The starting design is a nanobody set against a WYL domain-containing protein from an unclassified Nitrospirota bacterium. All structures and binding outcomes here are computed predictions, not measurements.

Target: MNQRILVSIAYIACRLIAGKKITSLYDTAEAMEIDVKQILDAEFIREFDETHKAGHTKGRMYEYKTSTGHPIEIFIDKRNFILHIKDSAAYFIGNVHKNNICFYNHKEASHFNYEIKAWSGESDKTTAPRFAPALSPNAGLF

Starting nanobody: QVQLQESGGGLVQAGGSLRLSCAASGSIKSSSSMGWYRQAPGKQREFVAISYERITVYAGSVKGRFTISRDNAKNTVYLQMNSLEPEDTAVYYCNVLNNYRQYWGQGTQVTVSA

Numbering runs sequentially along each chain, not by an antibody scheme. The binder's CDR2 lies across the target's strands, with Y52 on N80, I82 and I93, and I55 on F75, D77 and their neighbours. In CDR3, L97, Y100 and Q102 cover the target's Y104, H111 and F142. Framework residue Y37 hydrogen-bonds to the target's H106.

In the first round, introducing Y100M into the binder decreases its predicted affinity. The tyrosine rests against the target's H111, P137, N138 and F142 and hydrogen-bonds to the P137 backbone. Methionine has neither ring nor hydroxyl, but the variant has no reliable pose, so which loss matters is unclear.

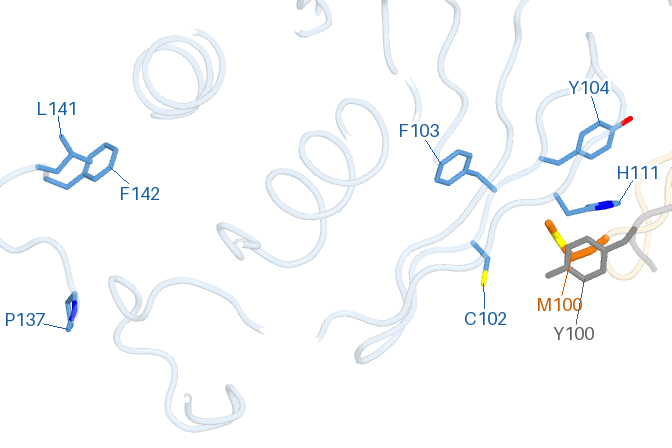
Y100M near the target's H111, P137 and F142, with the old side chain gray, the new one orange and target residues blue. The close-ups each come from a single predicted structure, whose polar contacts are dashed; the text goes by what most predictions agree on, which may be fewer bonds.

The Q102E variant's modelled grip is looser than the parent sequence's. Glutamine hydrogen-bonds to the target's Y104 and the backbone of H106. Glutamate keeps the shape but adds a charge and cannot donate a hydrogen bond, which may explain why no convincing pose emerges.

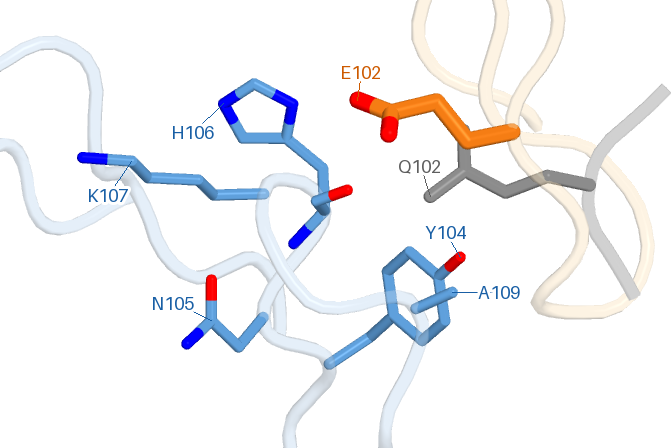
Q102E beside the target's Y104 and H106.

Next is S33N, in CDR1, and predicted affinity worsens sharply. Serine only grazes the target's I93 and H106. The variant's placement is uncertain, but a larger polar amide plausibly fits badly beside the isoleucine. The starting design remains the parent sequence.

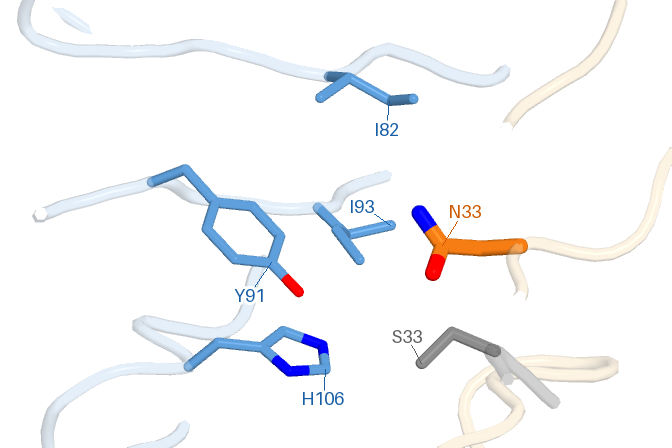
S33N with the target's I82, Y91, I93 and H106.

After E53F, computed binding moves strongly upward. Both side chains lie against the target's N80, but phenylalanine offers a broad face and removes a negative charge near the target's D77, and either could help. The binder's R54 gains a backbone hydrogen bond to D77, while its Y52 and L97 pick up the target's F81 and I93, respectively. The binder's Y100 lets go of P137, and its I55 of N80. E53F is carried forward.

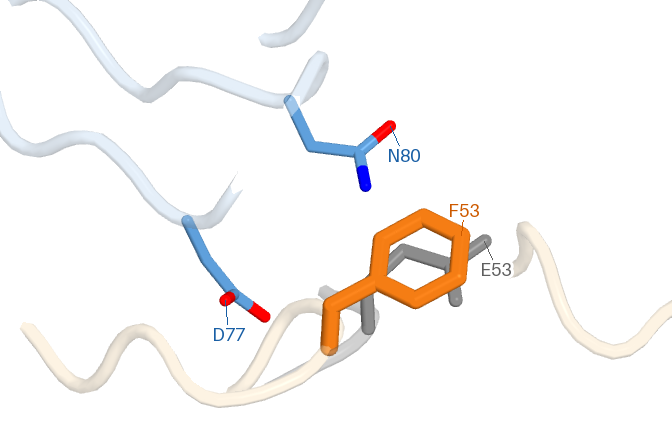
E53F next to the target's D77 and N80.

With L97D, Y100S and Q102V together, predicted binding gets much worse. Aspartate gains a hydrogen bond to the target's H111 but gives up leucine's contact with I93. Serine hardly reaches H111, and valine still meets the target's Y104 but loses glutamine's hydrogen bonds to Y104 and H106. One new polar bond seems poor compensation, though the blame cannot be divided.

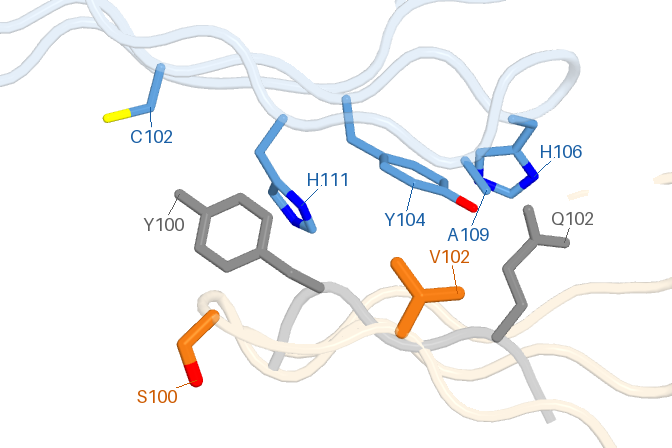
Q102V and Y100S with the target's Y104, H106 and H111.

Introducing S33A increases predicted affinity. Alanine settles against the target's I93, which serine only brushed, although the binder's Y52 loses some contact with G94. Taken with S33N, this suggests that the position suits a small nonpolar side chain. S33A joins the parent sequence.

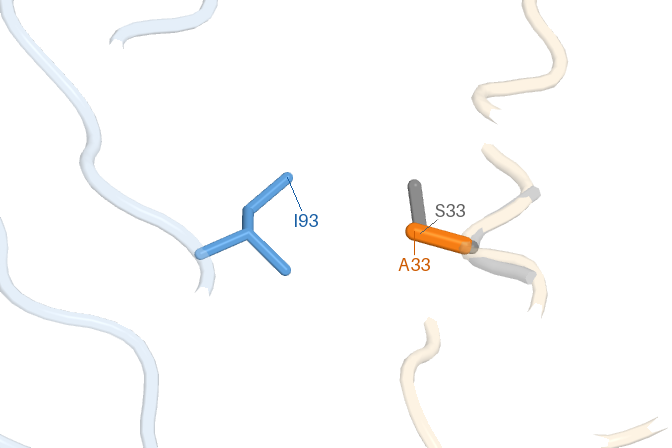
S33A beside the target's I93.

The variant combining T56L, N98Q and Y100L has a tighter modelled grip. Leucine at 100 touches the target's H111 and F142, where the parent sequence's tyrosine holds only H111. Q98 just reaches F142, which asparagine did not, and L56 loses threonine's faint contact with the target's F75. Position 100 is a plausible source of the gain, but no mutation is isolated. All three are kept.

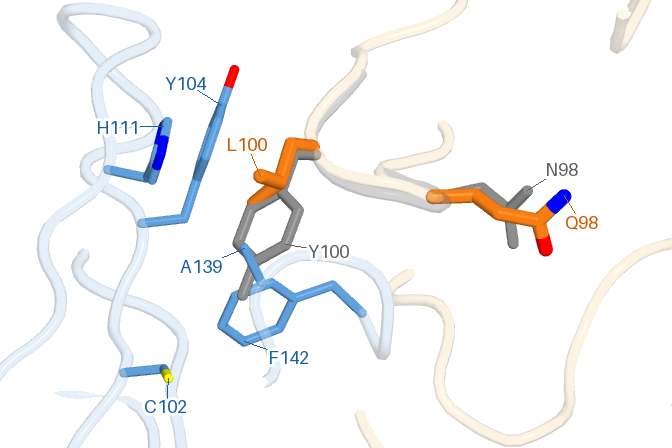
Y100L and N98Q near the target's H111 and F142.

The next round makes F53G, R54E and L100Y, and predicted affinity falls steeply. Glycine leaves little contact with the target's N80. E54 keeps the backbone hydrogen bond to the target's D77 but puts one acid beside another. Tyrosine retains H111 and F142 and adds a hydrogen bond to the target's N113, while the binder's N99 loses its backbone bond to F142. The CDR2 changes look costly, though their share is unknown.

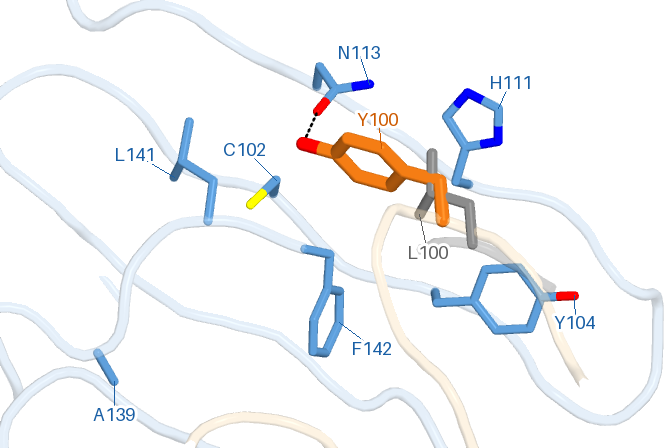
L100Y among the target's H111, N113 and F142.

After F53A alone, computed binding moves downward. Alanine still touches the target's N80, and the binder gains a hydrogen bond from Y52 to N80 and a contact from L100 to L141. Since alanine is also uncharged, phenylalanine's larger surface probably contributes something beyond removing the original acid.

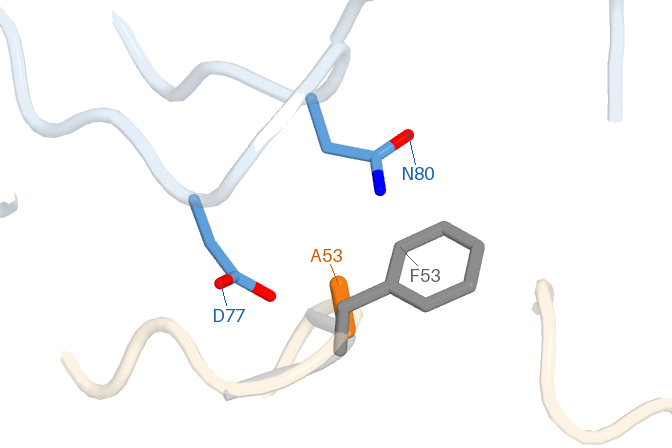
F53A with the target's D77 and N80.

When it comes to I55F, predicted binding gets far worse. Isoleucine nestles among the target's F75, I76, D77, F81 and I82. With phenylalanine there is no dependable pose, suggesting that a larger, flat ring does not fit this site.

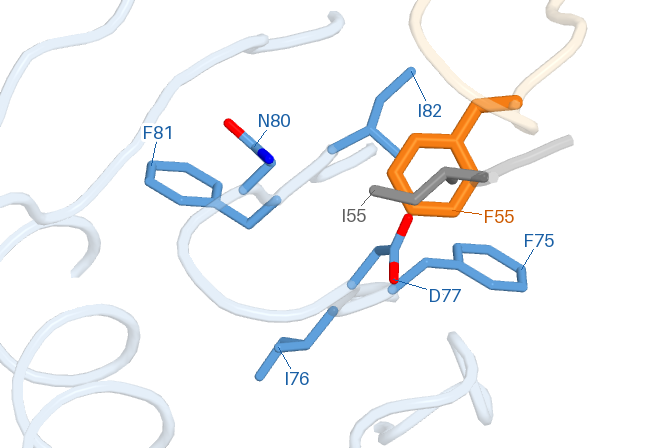
I55F among the target's F75, I76, D77, F81 and I82.

Introducing S31D, A33H and L100M greatly decreases predicted affinity. Aspartate loses serine's hydrogen bond to the backbone of the target's L141, while methionine keeps leucine's partners. Histidine still touches the target's I93 and hydrogen-bonds to Y91, but the binder's I50 shifts from I93 to Y91, and its Y52 loses F81 and a hydrogen bond to the G94 backbone. Bulk at 33 may be displacing CDR2, though this round cannot establish that.

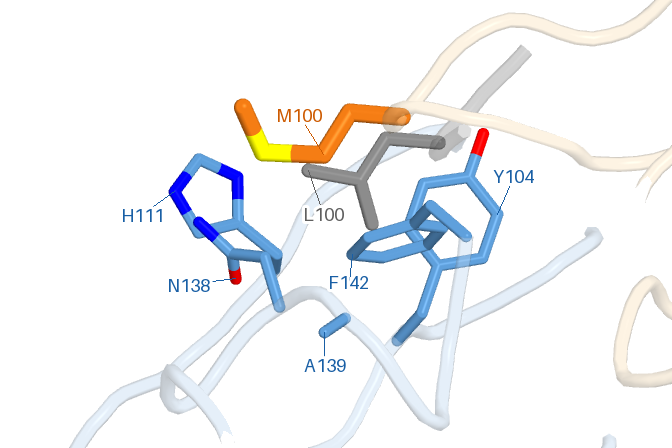
L100M near the target's Y104, H111 and F142.

The variant with S32L, Y52S and F53V has a much looser modelled grip, and no trustworthy pose. S32 makes only a glancing contact with the target's F142, whereas Y52 spans N80, F81, I82, I93, G94 and F142. Removing that ring along with its neighbour at 53 is a likely cause, although the leucine may also contribute.

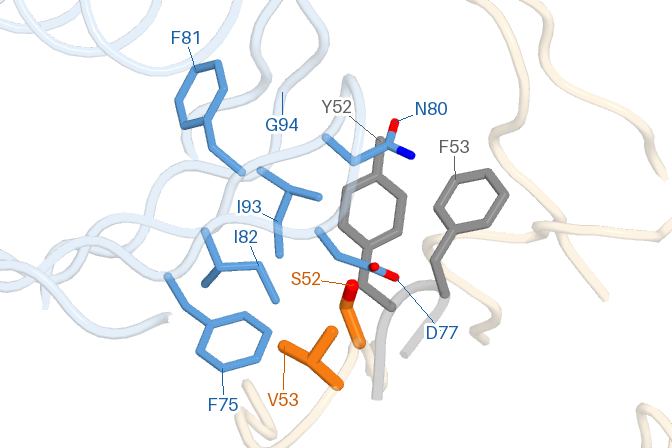
Y52S and F53V over the target's N80, F81, I82 and I93.

Next come S31K, N99S and L100I, and predicted affinity worsens. Lysine lies against the target's F142 but lacks serine's hydrogen bond to L141, and S99 loses the backbone bond to F142. Isoleucine keeps the target's H111 while trading F142 for Y104 and L141. The new packing apparently fails to replace the hydrogen bonds to the target's tail.

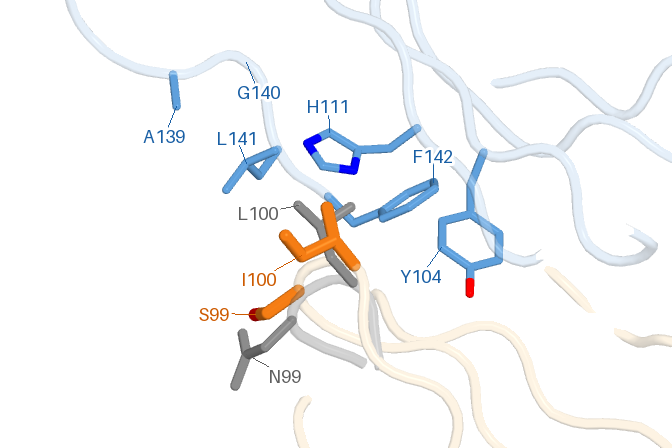
L100I and N99S with the target's Y104, H111, L141 and F142.

After S32D, computed binding moves neither up nor down to any clear degree. Serine's marginal contact with the target's F142 disappears, and the binder's Y52, L97 and N99 also lose that residue. The contacts do not explain this tolerance, which cautions against treating F142 as essential. The mutation is not kept.

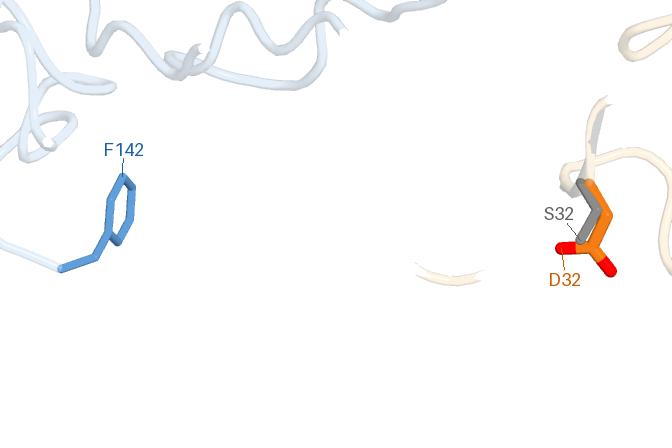
S32D near the target's F142.

With I55H, L97V and N99R, predicted binding gets much worse, and the variant cannot be placed with confidence. Histidine puts a polar ring into isoleucine's largely hydrophobic site. Valine shortens the side chain that reaches the target's I93, Y104 and F142, and arginine adds bulk and charge where the binder's backbone meets F142. The result is consistent with I55F, but any of the three could be responsible.

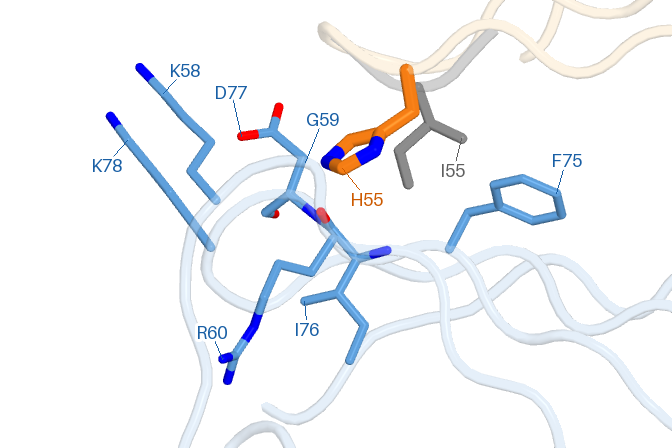
I55H, with the variant overlaid on the parent sequence's pose, near the target's F75, I76 and D77.

The best design overall carries S33A, E53F, T56L, N98Q and Y100L. It is predicted to bind far better than the starting design, and its interface is modelled with confidence.

Final nanobody: QVQLQESGGGLVQAGGSLRLSCAASGSIKSSSAMGWYRQAPGKQREFVAISYFRILVYAGSVKGRFTISRDNAKNTVYLQMNSLEPEDTAVYYCNVLQNLRQYWGQGTQVTVSA

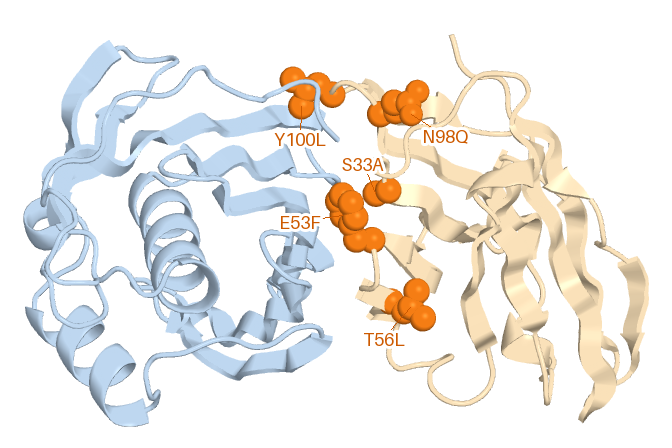
The final complex, with the target pale blue, the binder pale orange and side chains that differ from the start shown as orange spheres.

The predictions favor a binder that covers this target's strands with well-fitted, mostly nonpolar side chains. Single mutations give the firmest guidance: phenylalanine at 53 against the target's N80, isoleucine at 55 among F75, F81 and I82, and alanine at 33 against I93. Glutamine at 102 supplies hydrogen bonds to the target's Y104 and H106, with the binder's Y37 and N95 also bonding to H106. Combined mutations support, less firmly, tyrosine at 52 across the strands, leucines at 97 and 100, and serine at 31 for the target's L141 backbone. The predictions disfavor larger polar residues at 33, rings at 55, small residues at 53, and glutamate at 53 or 102. An added hydrogen bond is not enough when the packing around it is lost.